Reshaping a nanobody's interface with a DNA methyltransferase

The surface covered by this nanobody lay mostly along two helical stretches of its target, an adenine-specific, site-specific DNA-methyltransferase. Aromatic and aliphatic side chains shared the patch with acidic ones, and neighbouring loops completed it. All structures and binding effects described here were predicted by computation, and none was measured.

The target sequence, possibly a single domain of the enzyme: MANKYQITNQKQLREAFWQFCDECGIDYTGKKTKFNLDLNMTFNDWKDGLQKDGVISDKLCFRALLY

The starting nanobody: QVQLQESGGGLVAAGGSLRLSCAASGNSFSRYSYGWYRQAPGKERELVASIYLPIITDYADSVKGRFTISRDNAKNTVYLAMASLKPEDTAVYYCAAAERTPKGGLPRRPSEYDYWGQGTQVTVSS

Predicted starting complex, target first:
């Protein structure tokens, strides 16, 4: 049976997010500290949009962490 | 601020193949998601395929398994490879672009796309 979700695990989701950042000019390099709260919030908003469009499951969306 | 130009349409026999190209000019090709829409005479414009990231694509049920959307950021070009063409695929095909936002999500409705090409005719003879 074919998988109905296009992204099915946290590793794939993180890789897709980094590609999105690269292509849209969102800087994530060298600043992985607590002061990167905006990037974590961006990731959370971004994955919520994917869940609403059926790209990822509710469970993956709930559990996924950027780091 | 992207301008879109479709090419590769034409007349093809049923069962044949075509590859449409959408050349984007202007700035920031990589910041957009892209879609192909089609419109047959007397019908509403319908989504054919969309691409957000290479792994995140969507297809109309009527074209799944036959059409493939792709993007080449180095060439600023979006492609629609069409195989096993049917007379029902006859339409004007439009390329469209929407800027990706931090909120994510695939644009699904025509109103969510900011930029459109002029269209290219695909005619599939029986």
């Amino acid at each position: 049976m074919a998988n109905k979700y296009q992204i099915t695990n946290q590793k794939q989701l993180r890789e897709a997010f980094w590609q999105f950042c690269d292509e849209c000019g969102i800087d994530y390099t060298g600043k992985k500290t607590k002061f990167n709260l905006d990037l974590n919030m961006t990731f959370n908003d971004w994955k919520d949009g994917l869940q609403k469009d059926g790209v990822i499951s509710d469970k993956l969306c709930f559990r996924a962490l950027l780091y | 601020q992207v301008q879109l130009q479709e090419s590769g349409g034409g007349l093809v026999a049923a069962g044949g193949s075509l590859r449409l190209s959408c050349a984007a000019s202007g700035n920031s090709f990589s910041r957009y998601s892209y879609g192909w829409y089609r419109q047959a005479p007397g019908k509403e414009r319908e989504l054919v395929a969309s691409i957000y990231l290479p792994i995140i694509t969507d297809y109309a049920d009527s074209v799944k398994g036959r059409f493939t959307i792709s993007r080449d950021n180095a060439k600023n070009t979006v492609y629609l490879a069409m195989a096993s063409l049917k007379p029902e695929d006859t339409a004007v095909y439009y390329c469209a672009a929407a800027e990706r936002t931090p909120k994510g999500g695939l644009p699904r409705r025509p109103s969510e796309y900011d930029y459109w090409g002029q269209g290219t005719q695909v005619t599939v003879s029986s």

Residues are numbered sequentially along each chain, not by an antibody scheme. Each trial made one replacement in the working design, the best nanobody found up to that point, and was judged against it. At first this was the starting nanobody, which met the target with all three binding loops, CDR1, CDR2 and CDR3.

Trial 1 made the replacement L53Q in CDR2, where the leucine lay against A16, Q19 and F20 on a target helix. Predicted affinity fell sharply. The variant had no reliable placement on the target, so its contacts were unknown. Glutamine is close to leucine in size, but its polar amide was probably a poor partner for a methyl group and a phenyl ring.

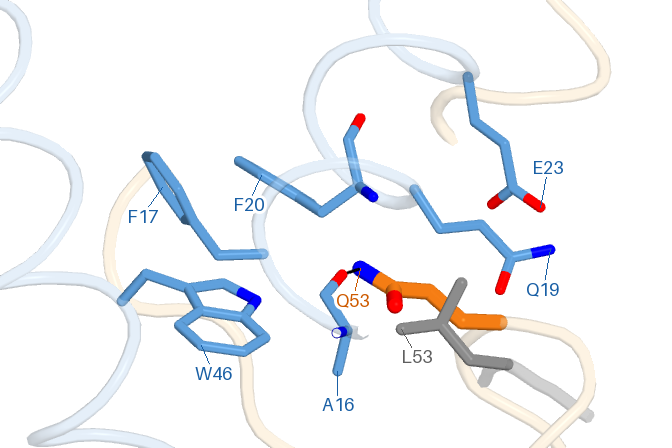
L53Q near target A16, Q19 and F20, with the old side chain in gray, the new one in orange and target residues in blue. These views use one predicted model apiece and draw its polar contacts as dashes; a bond that most other predictions lack is treated as absent in the text.

Trial 2 introduced P102H in CDR3. The proline's backbone formed a hydrogen bond with the backbone of target W46. This variant scored below the working design, and its position on the target was uncertain. Proline's ring restricts the backbone, so it may have held the loop in a shape suited to that bond.

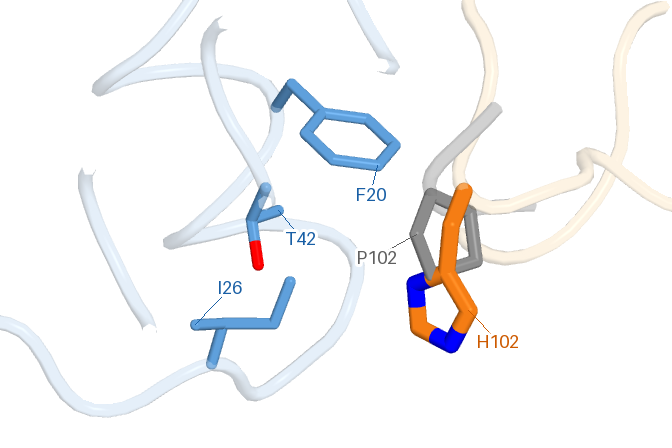
P102H beside target F20, I26 and T42.

In trial 3, R100Q replaced a CDR3 arginine that rested on target F20 and C24 and formed a salt bridge with E23. Predicted affinity was far lower, and no dependable model of the complex emerged. Arginine offers both a long stem for packing and a positive tip, and the shorter, neutral glutamine probably could not fill both roles.

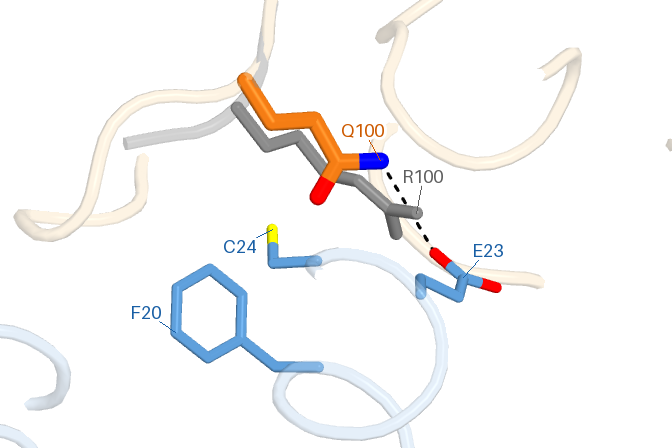
R100Q with target F20, E23 and C24.

Trial 4 tested Y52M in CDR2. The tyrosine packed against target F20 and W46 and also hydrogen-bonded to W46. Predicted affinity fell, and the methionine's contacts could not be established. Although hydrophobic, methionine lacks a flat ring and a hydroxyl, either of which may have mattered beside these aromatic residues.

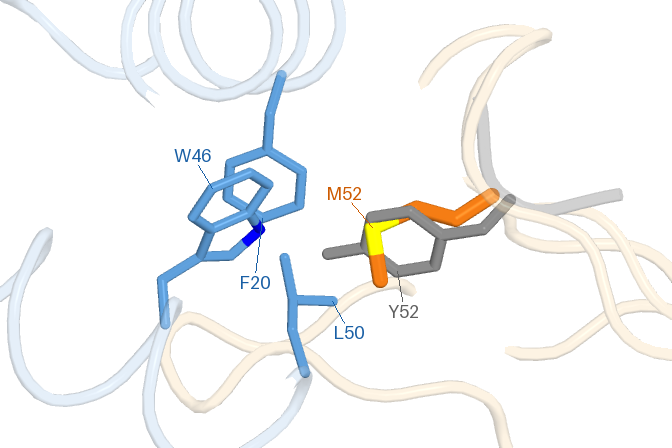
Y52M near target F20, W46 and L50.

Trial 5, T101N, changed a CDR3 threonine that only grazed target F20 and W46. The variant scored below the working design. The asparagine made no lasting contact with the target, and its neighbour P102 lost the backbone hydrogen bond to W46. This suggested that a residue with little contact of its own could still help position the loop.

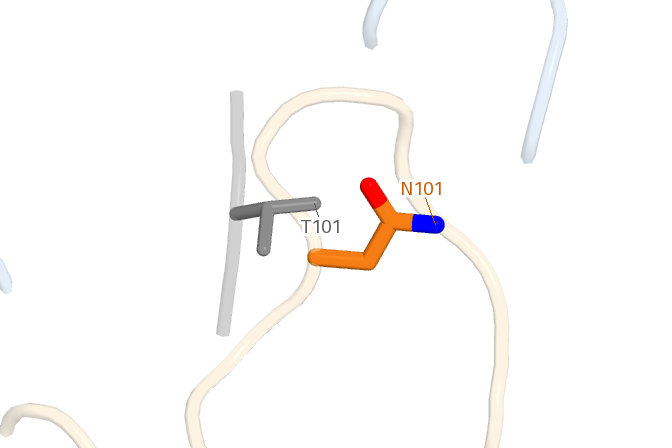
T101N, with no target residue close enough to be drawn.

In trial 6, R31A shortened a CDR1 arginine that leaned on target C24. Predicted affinity was lower with the alanine, and the modelled arrangement was too uncertain to interpret. A lone methyl group may simply have been unable to reach the surface that the arginine covered.

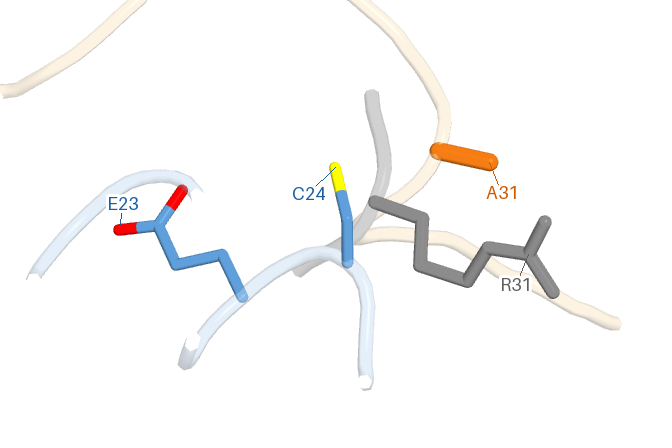
R31A beside target E23 and C24.

Trial 7 made the replacement T57S in CDR2, at a residue whose backbone hydrogen-bonded to Q6 in a target loop. Predicted affinity fell, and the variant could not be placed with confidence. Serine has the same backbone atoms and keeps a hydroxyl, so the original contact did not explain the result. Threonine's branching may have helped to steady the chain.

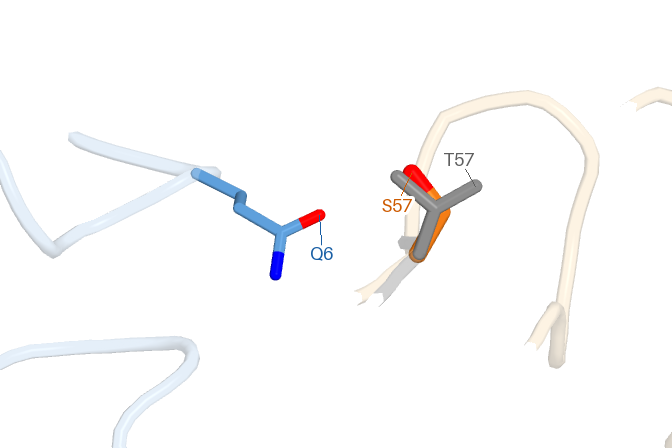
T57S next to target Q6.

Trial 8 brought P54H into CDR2, where the proline sat against target Q19. The variant scored far below the working design and gave no trustworthy picture of its contacts. Histidine is bulkier and leaves the backbone freer, so it may have disturbed the loop that presented the nanobody's Y52 and L53.

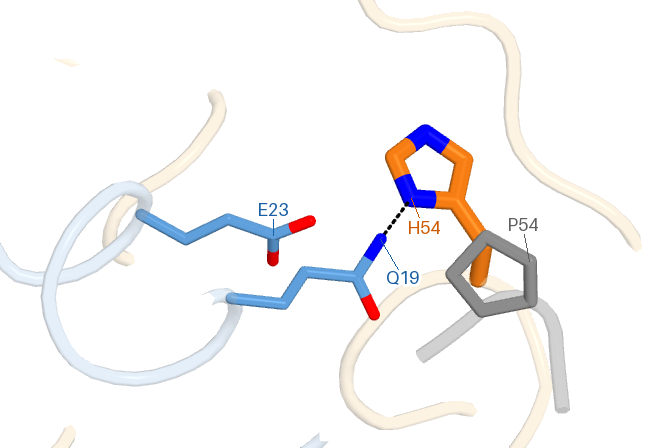
P54H with target Q19 and E23.

Trial 9, L53R, returned to the CDR2 leucine that touched target A16, Q19 and F20. Predicted affinity was much lower, with no convincing bound arrangement. Burying a charge on a largely nonpolar patch is costly, and the result, like that for glutamine, pointed to a preference for a hydrophobic side chain.

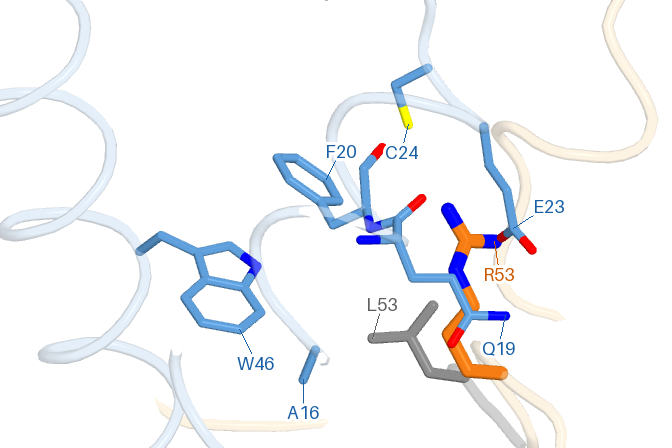
L53R laid onto the earlier design's pose, near target A16, Q19, F20 and E23.

In trial 10, R100S put serine in place of the CDR3 arginine that spanned target F20, C24 and E23. Predicted affinity fell steeply, and the new contacts remained unresolved. Serine and glutamine both gave up reach and charge together, so the two trials could not show which loss mattered more.

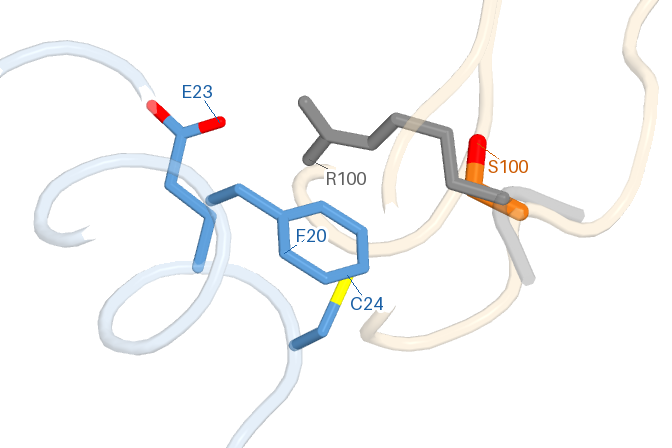
R100S laid onto the earlier design's pose, with target F20, E23 and C24.

Trial 11 tested R108Y in CDR3. The arginine formed a salt bridge with target D53 and a hydrogen bond to that residue's backbone. The variant scored far below the working design, and where it sat was unclear. A rigid, neutral tyrosine was probably a poor substitute for a flexible, positive hydrogen-bond donor beside this acidic residue.

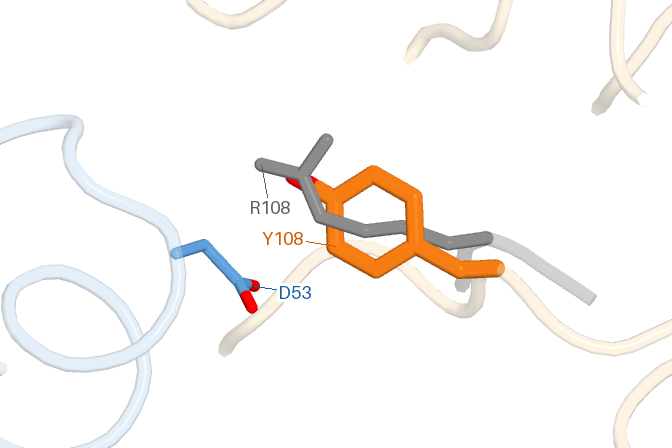
R108Y beside target D53.

Trial 12 introduced Y52P at the CDR2 tyrosine that engaged target F20 and W46. Predicted affinity was lower. The proline merely brushed target E23, and the interface shifted. Nanobody I55 moved from target I7 to A16 and Q19, and framework R71 gained a salt bridge with E23, while S30 and P102 lost their hydrogen bonds to the target backbone. As with methionine, the missing tyrosine contacts were a likely cause, and the new ones apparently did not compensate.

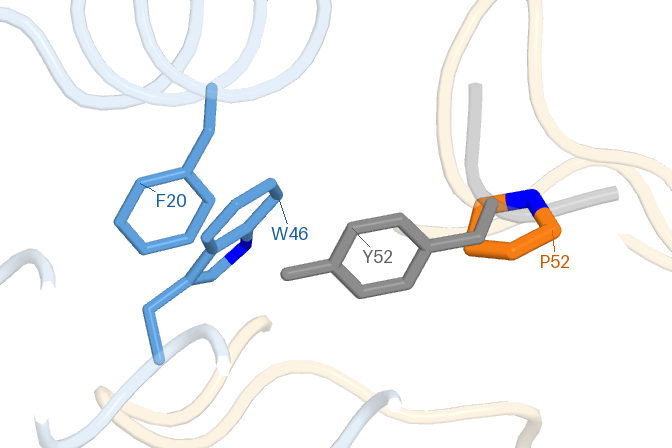
Y52P near target F20 and W46.

In trial 13, S30T added a methyl group to a CDR1 serine that packed against target E23 and hydrogen-bonded to its backbone. Predicted affinity rose, and the variant became the working design. Threonine kept both contacts. In the nanobody framework, R71 gained a salt bridge with E23, while N73 lost its hydrogen bond to it. The branched side chain may have settled this region in a way that favored the charged pairing.

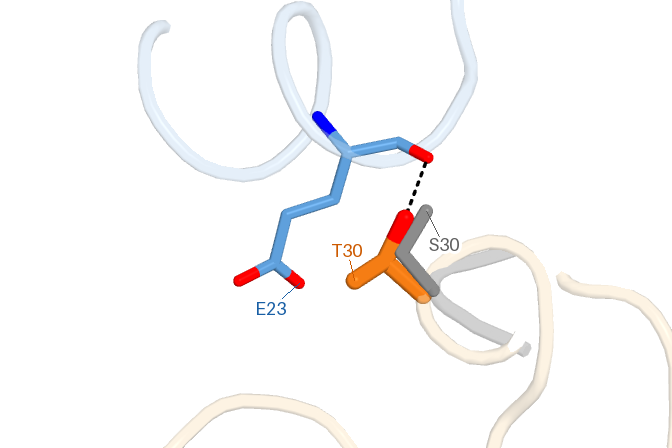
S30T next to target E23.

Trial 14 added L106Y to the design carrying S30T. This CDR3 leucine lay against target D53 and V55, and its backbone hydrogen-bonded to D53. The variant scored above the working design and took its place. Tyrosine preserved those contacts, and the differences appeared elsewhere. The nanobody's I55 backbone and T57 gained hydrogen bonds to target Q6, P102 gained packing against target F20, and I56 lost contact with target L50. The broader ring may have seated the nanobody a little differently while keeping the local fit.

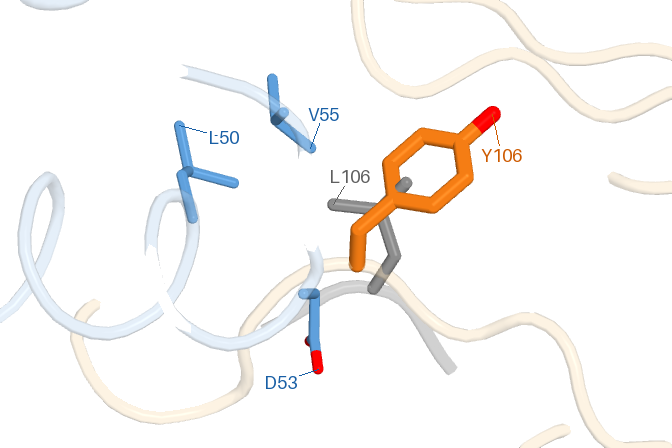
L106Y with target L50, D53 and V55.

Trial 15 tried L53Q in the design that now held both S30T and L106Y. The leucine still covered target A16, Q19 and F20. Predicted affinity fell by a wide margin, and the leucine stayed. This time the glutamine could be placed, and it hydrogen-bonded to Q19 and the backbone of A16. Meanwhile nanobody I55 lost its packing against target I7, and P102 its packing against target T42. The added hydrogen bonds apparently could not repay the loss of nonpolar contact.

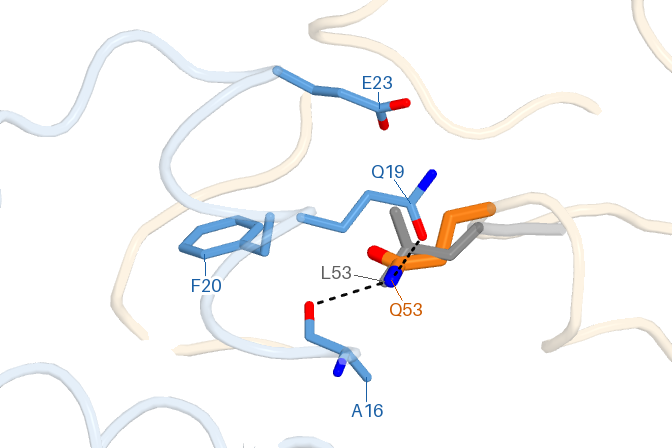
L53Q among target A16, Q19, F20 and E23.

Trial 16 made the replacement T30I in CDR1, where the threonine touched target E23 and hydrogen-bonded to its backbone. Predicted affinity was essentially unchanged, so the working design kept threonine. Isoleucine retained the packing without the hydrogen bond, and nanobody P54 picked up contact with target Q19. Both side chains branch close to the backbone, so shape may have mattered more than the hydroxyl, or the added packing may have offset the lost bond.

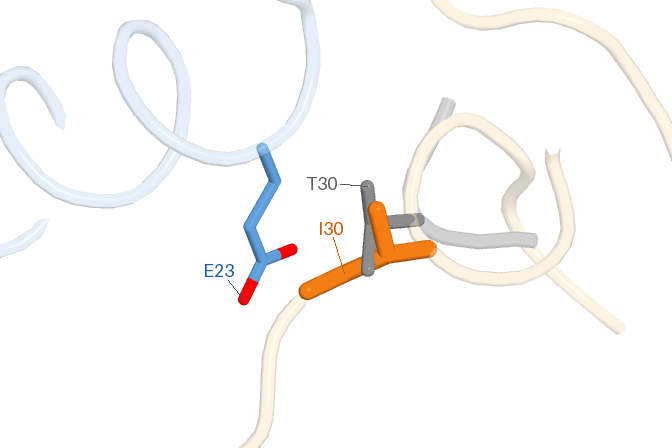
T30I beside target E23.

The best design overall carried S30T and L106Y. Its predicted affinity was far higher than that of the starting nanobody, and its interface was modelled with moderate confidence.

The final sequence: QVQLQESGGGLVAAGGSLRLSCAASGNSFTRYSYGWYRQAPGKERELVASIYLPIITDYADSVKGRFTISRDNAKNTVYLAMASLKPEDTAVYYCAAAERTPKGGYPRRPSEYDYWGQGTQVTVSS

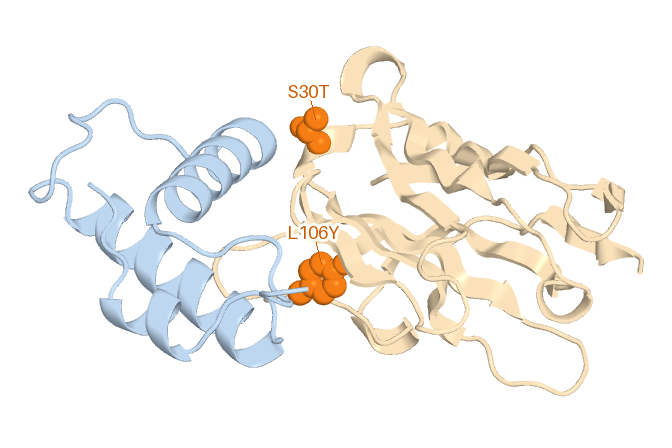
The whole final complex, with the target in pale blue, the nanobody in pale orange and the side chains from S30T and L106Y as orange spheres.

Taken together, the predictions favored a binder that covered the target's nonpolar patch around A16, F20 and W46 with hydrophobic and aromatic side chains. In CDR2, that meant leucine at 53, where polar or charged replacements were very costly, and tyrosine at 52, which in the final model packed against target F20 and L50 and hydrogen-bonded to W46. The binder's I55 and I56 covered target I7, and threonine was preferred to serine at 57, beside target Q6.

Near the target's acidic residues, the predictions favored arginine at binder positions 100 and 108. R100 joined framework R71 in pairing with target E23, whereas R108 kept only its hydrogen bond to the backbone of target D53 in the final model, so charge alone may not explain its value. Arginine was also preferred to alanine at 31, against target C24.

The predicted gains came from larger side chains that preserved existing contacts: a branched residue at binder position 30, against target E23, and tyrosine at 106, over target D53 and V55. The predictions argued against trading nonpolar packing for hydrogen bonds at 53, removing the tested arginines, or disturbing the binder's P54, T101 and P102, which probably held the loops in shape.